Scientist: A tyrosine on one strand of this target lies against a helix of our 70-residue minibinder. The target is a Streptomyces protein with an alpha-L-arabinofuranosidase B arabinose-binding domain.

Target sequence: MSDYFQWPARLRSLNYPDRLIRHRLFEAFVDPDLSRKPEWRDSNFWLVPGLADQRLYSIQAVTPSSKFYLRHQGWRVKLQELPASDGQFAKDATFELTPPLKTDAIGNGGLSFRSLNFPSRYLRHRNFELWLDAFEDSDIYRQDASFRLAESALAP

Starting binder: VKFPDEELERIARAAVRRYYPRATDQQVAYPTRIVASVFRAADDYTEQQVIGAVKGLRDSIFAGRAALSR

Co-folded model of the target and the binder:
């Protein structure tokens, strides 16, 4: 079985295709693609079996030694090291991959991320910060919450 | 239509192999799982949309491999 040893990927914004999800100072942003060495680790993630539900996904950052995951906290998406045990962390860090909320992108590889523990909320960018916001049926929300997987800046 | 999960996976995997005939089994597995997961969450879709999603994913994930080779 090789599903868990895929090379990492980047998460490109649908409506800002020059921008990728990345972390800096333990917060998540949608920032311009800066494929320079100091930043190549910050925008690379694995989509791994979800910490709270292995049929779903967690978003694991590429880091040298410790395991770090994107999780929501106070609706802000943050990067946090996996605690020794914490069922709440695991739920906060688990997402369902869904059809893109910008629905016409489904046939072109778009996707959205729905929270496991708050299923009316999706990952979306807001002022280029990554938040977990309640769904709004607007074109802006739908675009902001839609992403595509992009090539990793790293070799596995 | 909404296919059973097993059939959706087979459709997605076949599409990945069709579009990426030189991909290793490991390279096939990841995009298959991602596409299947997305469509598993959909209420209704067509096989053509699954195939198109694989092509779009190739443009996003595998484009760098081709660009690096060129």
């Amino acid at each position: 079985m090789s599903d868990y040893f895929q090379w990492p990927a980047r998460l490109r914004s649908l409506n800002y295709p020059d921008r990728l999800i990345r972390h800096r100072l333990f917060e998540a942003f949608v920032d311009p693609d800066l494929s320079r060495k100091p930043e190549w680790r910050d925008s690379n993630f694995w989509l791994v079996p979800g910490l709270a539900d292995q049929r779903l996904y967690s978003i694991q950052a590429v880091t040298p030694s410790s395991k770090f995951y994107l999780r929501h906290q106070g609706w802000r998406v943050k990067l946090q090291e996996l605690p020794a045990s914490d069922g709440q962390f695991a739920k906060d860090a688990t997402f369902e991959l869904t059809p893109p909320l910008k629905t016409d992108a489904i046939g072109n590889g778009g996707l959205s991320f729905r929270s496991l523990n708050f299923p009316s909320r999706y990952l979306r960018h807001r002022n280029f910060e990554l938040w977990l916001d309640a769904f709004e049926d607007s074109d802006i929300y739908r675009q902001d919450a839609s992403f595509r997987l992009a090539e990793s800046a790293l070799a596995p | 239509v909404k296919f059973p999960d097993e059939e959706l996976e087979r459709i997605a995997r076949a599409a990945v192999r069709r579009y990426y005939p030189r991909a290793t089994d490991q390279q096939v597995a990841y995009p298959t799982r991602i596409v299947a997961s997305v469509f598993r969450a959909a209420d209704d879709y067509t096989e053509q949309q699954v195939i198109g999603a694989v092509k779009g994913l190739r443009d996003s994930i595998f484009a760098g491999r081709a660009a690096l080779s060129r």

How do they meet?

Colleague: That tyrosine is the target's Y57. Binder helix 2 covers it and nearby leucines, while helix 3 runs along the target's I106 loop and the strand carrying L149. All structures and binding effects here come from computation, not measurement. Each design is compared with the template, the best binder so far.

Scientist: I only have budget for edits that improve binding. Does A29L qualify?

Colleague: It doesn't; predicted binding is flat. The alanine, in helix 2, only grazes the target's D3, and leucine finds no lasting partner. The binder's R33 also loses a hydrogen bond to the target's Y57, at no evident cost.

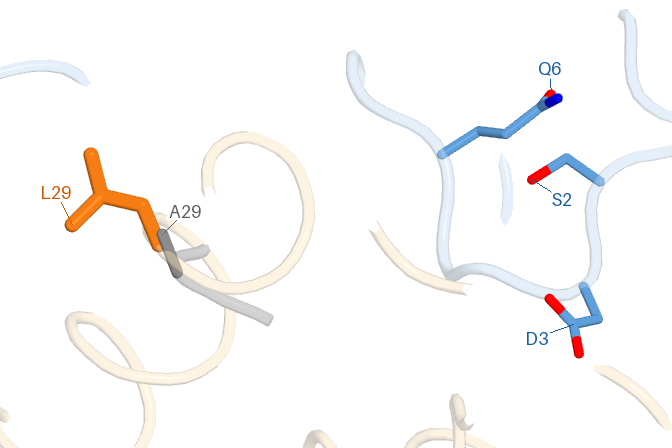
A29L near target S2, D3 and Q6, with the old side chain gray, the new one orange and target residues blue. Here and below, any dashes link polar atoms that lie close in one sampled model; the discussion ignores those that don't recur across predictions.

Scientist: Does S37M make the binder stick better?

Colleague: No, it makes predicted binding worse. This helix 2 serine rests against the target's Y57 and L97 and hydrogen-bonds to Y57. Methionine touches both but has no hydroxyl for that bond, and the binder's I34 loses contact with the target's L47. The spot seems to suit something small and polar.

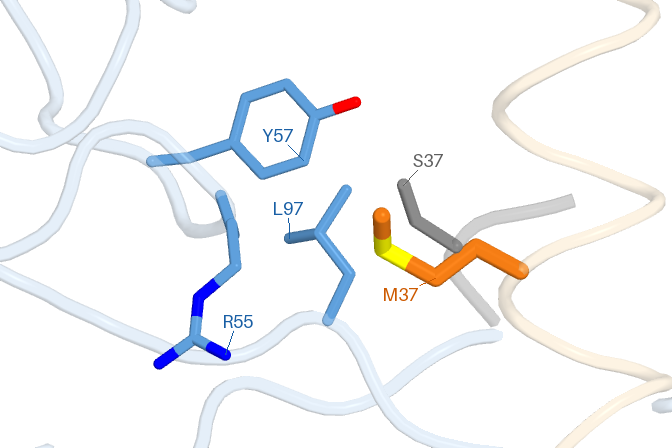
S37M with target R55, Y57 and L97.

Scientist: Is binding gained or reduced with R33K?

Colleague: Neither; it's essentially unchanged in the prediction. From helix 2, arginine forms a salt bridge with the target's D3 and hydrogen-bonds to Y57. Lysine keeps the charge but merely leans on Y57 as the binder shifts, so those polar links look dispensable.

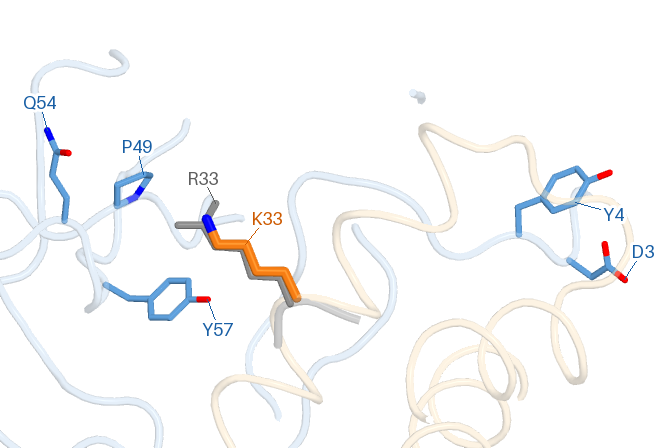
R33K with target D3, Y4 and Y57 among the residues shown.

Scientist: Does I34E earn a place in the budget?

Colleague: It doesn't; predicted binding falls sharply. This helix 2 isoleucine nestles among the target's L47, Y57, L97 and L149. With glutamate, no reliable bound arrangement emerges. Burying a charge among those greasy side chains is probably too costly.

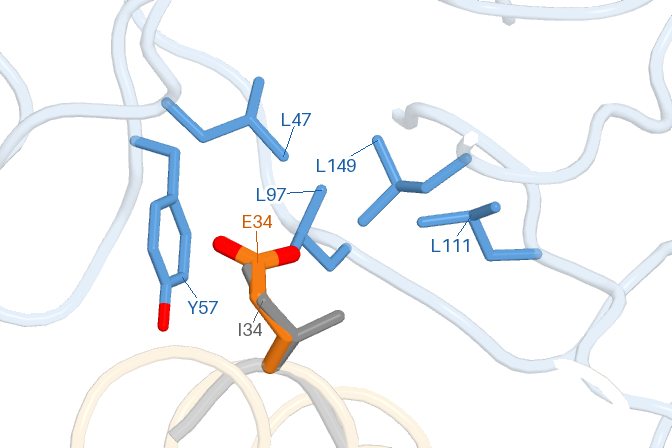
I34E laid onto the template's pose, with target L47, Y57, L97, L111 and L149.

Scientist: In your view, does A53P improve the hold on the target?

Colleague: No, the modelled hold is weaker. The backbone of this helix 3 alanine hydrogen-bonds to that of the target's G107. Proline sits against G109 instead, the binder moves, and its R33 loses a hydrogen bond to the target's Y57. Proline lacks an amide hydrogen and strains helices, so either property could spoil the backbone pairing.

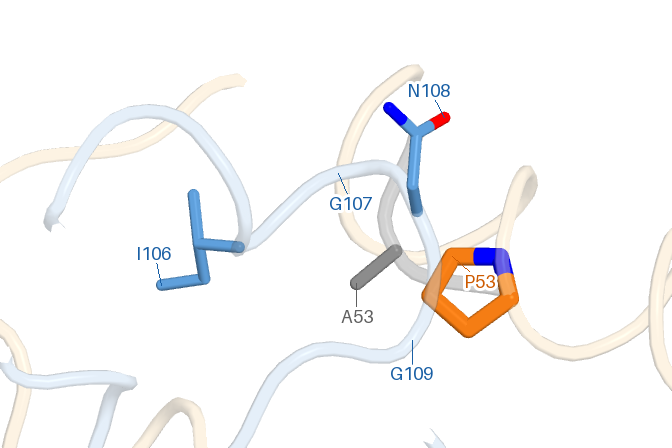
A53P beside target I106, G107, N108 and G109.

Scientist: Do we gain or lose binding with A42I?

Colleague: We lose a great deal, by the prediction. The alanine, in the loop after helix 2, just brushes the target's P99. The isoleucine design has no dependable placement, so I can't describe new contacts, but a bulky, branched side chain may not fit there.

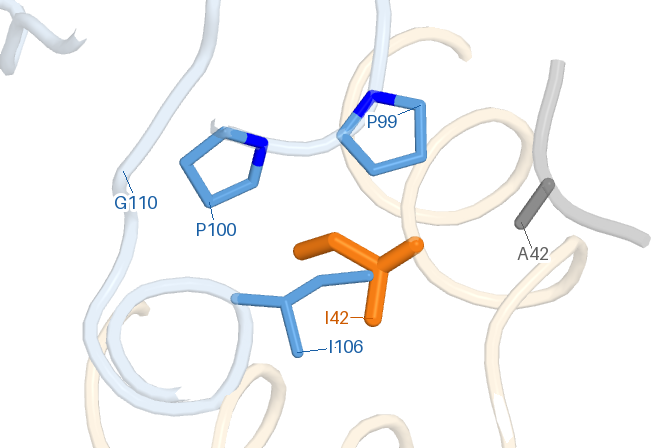
A42I laid onto the template's pose, with target P99, P100, I106 and G110.

Scientist: Is A63G worth paying for?

Colleague: It is; predicted binding goes up, and this design becomes the template. Neither residue at this position, in the loop after helix 3, keeps a contact with the target, so contacts don't explain the gain. Glycine permits backbone angles that alanine disfavors, which might help the loop settle.

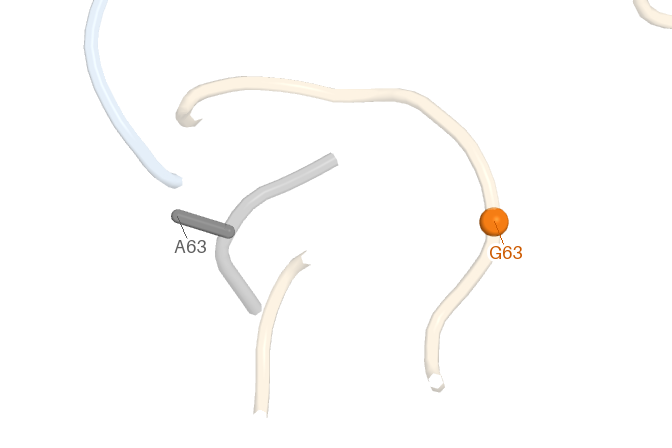
A63G with the old binder laid onto the new pose and no target residue close enough to draw.

Scientist: With A63G carried forward, does P31M make it stick better?

Colleague: No, predicted binding stays roughly where it was. The helix 2 proline has no regular partner, whereas methionine reaches the target's W7. The binder shifts, its Q27, R33 and A41 pick up contacts with the target's P156, Y4 and P99 respectively, and its I61 leaves W7. The added contacts bring no net benefit.

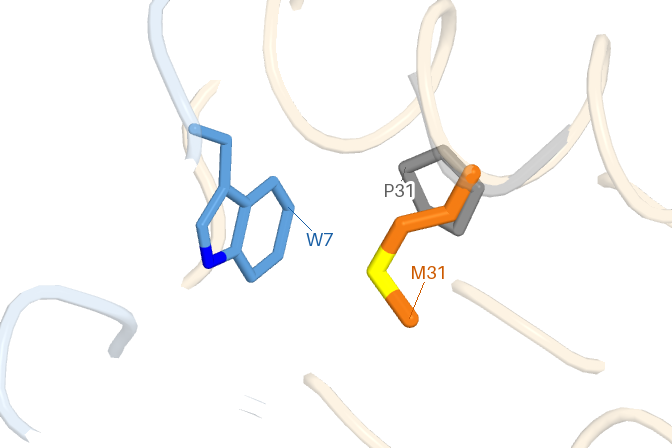
P31M beside target W7.

Scientist: Is binding gained or reduced with R65N?

Colleague: Neither, as modelled. In this template the helix 4 arginine has no persistent contact, and asparagine only skims the target's W7. The binder's S60 gains hydrogen bonds to the target backbone at L149 and E151, and its L68 meets W7, yet the template stands.

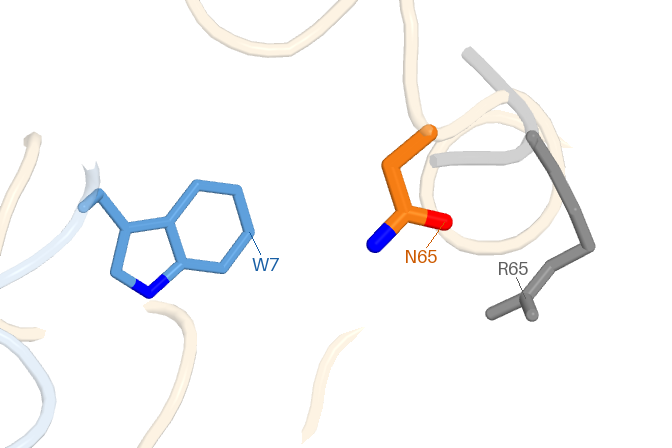
R65N near target W7.

Scientist: Does G56N qualify for the budget?

Colleague: It doesn't; computed binding is level. The helix 3 glycine lies at the fringe of the target's N108 and R148. Asparagine hydrogen-bonds to R148 and the N108 backbone and fits against N108 and G109. The binder shifts, bringing its A42 onto the target's P99 and its I61 off W7. The new hydrogen bonds may only replace ones made with water.

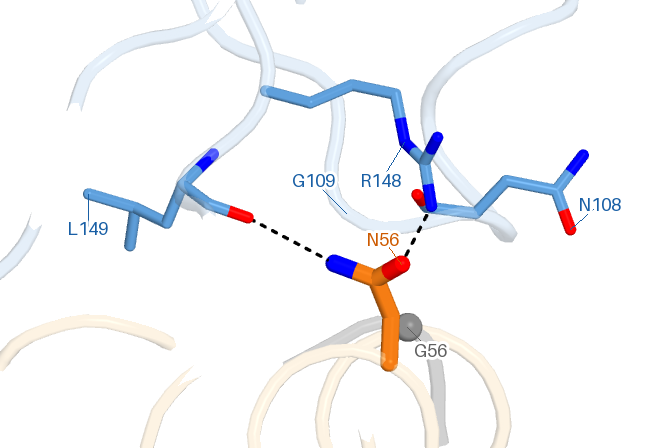
G56N with target N108, G109, R148 and L149.

Scientist: Would Q49I tighten the binding?

Colleague: No, it is predicted to weaken it severely. This helix 3 glutamine lies along the target's I106 and G107, and the isoleucine design yields no trustworthy complex. A greasy residue might seem a match for I106, but branching near the backbone may fit that loop less well than glutamine's flexible, polar arm.

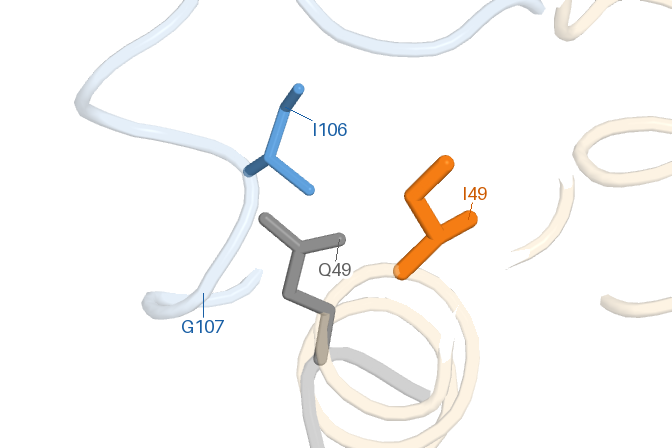
Q49I beside target I106 and G107.

Scientist: Which way does binding go with A67K?

Colleague: Neither way, in the prediction. Both alanine and lysine at this helix 4 position stay clear of lasting target contact. A shift sets the binder's Y30 against the target's Q6 and its R33 against Y4, but the added charge itself has no apparent partner.

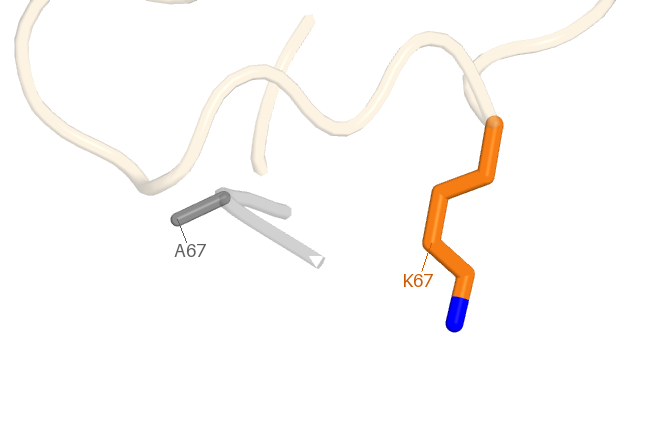
A67K with the old binder laid onto the new pose and no target residue close enough to draw.

Scientist: Should I spend anything on Q26A?

Colleague: No; expected binding is flat. The helix 2 glutamine holds no stable contact. Alanine settles against the target's D3 and pairs its backbone with that of F5. That segment, near the start of the target chain, may be too mobile to reward the contact.

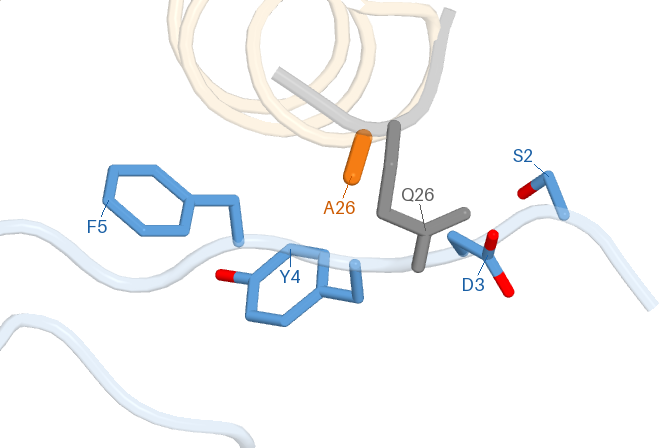
Q26A with target S2, D3, Y4 and F5.

Scientist: Does I34L make the binder stick better?

Colleague: No, modelled binding stays about the same. Leucine keeps isoleucine's contacts with the target's Y57 and L97 but gives up L47. As the binder shifts, its V38 trades the target's L111 for L97, and its A41 and A42 meet E96 and P99. Taken with I34E, this suggests that hydrophobic character matters more here than exact shape.

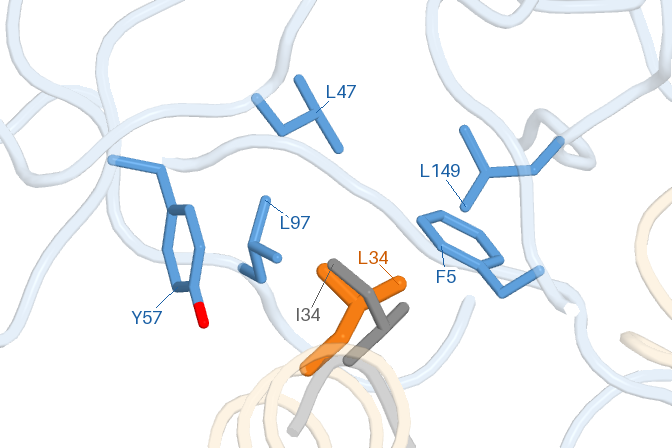
I34L with target F5, L47, Y57, L97 and L149.

Scientist: Is binding gained or reduced with A42V?

Colleague: Greatly reduced, the prediction says. The loop alanine lightly touches the target's P99 and I106, while valine presses on P99 and the binder moves. Its S60 gains a hydrogen bond to the target's L149 backbone, but its Q49 comes off G107. Valine and isoleucine both branch close to the backbone, so I infer that this position has little room for such bulk.

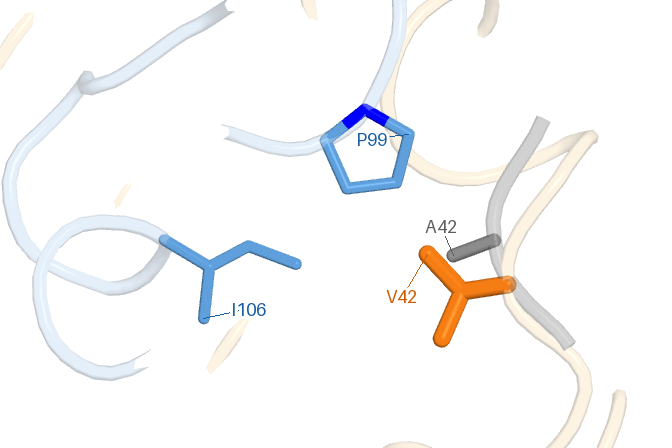
A42V with target P99 and I106.

Scientist: Does I61G qualify on my budget?

Colleague: It qualifies; predicted binding rises greatly, and this design becomes the template. The isoleucine, in the loop after helix 3, rests on the target's W7, whereas glycine only grazes A150 and E151. The binder's Y20 now lies against W7, its Q27 makes a backbone hydrogen bond with W7, and its L57 reaches the target's G109. Removing the side chain may free the loop and let other residues gather around the tryptophan.

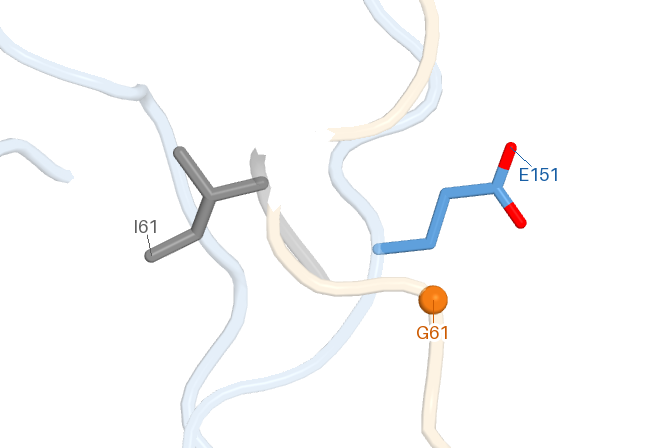
I61G with the old binder laid onto the new pose, near target E151.

Scientist: Which design comes out best overall?

Colleague: The one carrying I61G/A63G. It is predicted to bind far better than the start, and its interface is modelled with confidence.

Final binder: VKFPDEELERIARAAVRRYYPRATDQQVAYPTRIVASVFRAADDYTEQQVIGAVKGLRDSGFGGRAALSR

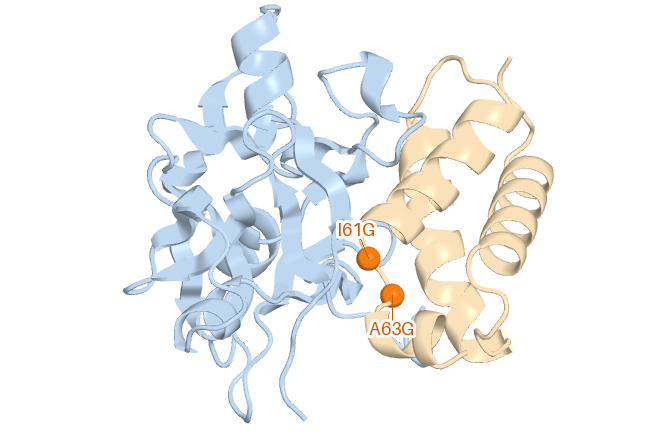
The whole final complex, with the target pale blue, the binder pale orange and the positions changed from the start as orange spheres.

Scientist: So what does this target want from a binder?

Colleague: The predictions favor a hydrophobic residue at binder position 34, isoleucine or leucine, against the target's Y57 and L97, with serine at 37 hydrogen-bonding to Y57. The binder's V38 and F39 extend that greasy surface to the target's L111 and I106.

Along the target's G107 loop, they favor glutamine at binder position 49 and alanine at 53, which pairs backbone to backbone. The binder's L57 and S60 meet the target's L149, by packing and hydrogen bonding respectively.

They also favor glycine at binder positions 61 and 63. In that design, the binder's Y20, Q27, Y30, P31 and F62 surround the target's W7, though of these only P31 is probed by an edit.

The predictions argue against glutamate at binder position 34, methionine at 37, branched bulk in place of alanine at 42, isoleucine at 49 and proline at 53. Extra contacts from positions 26, 31 and 56 bring no predicted gain.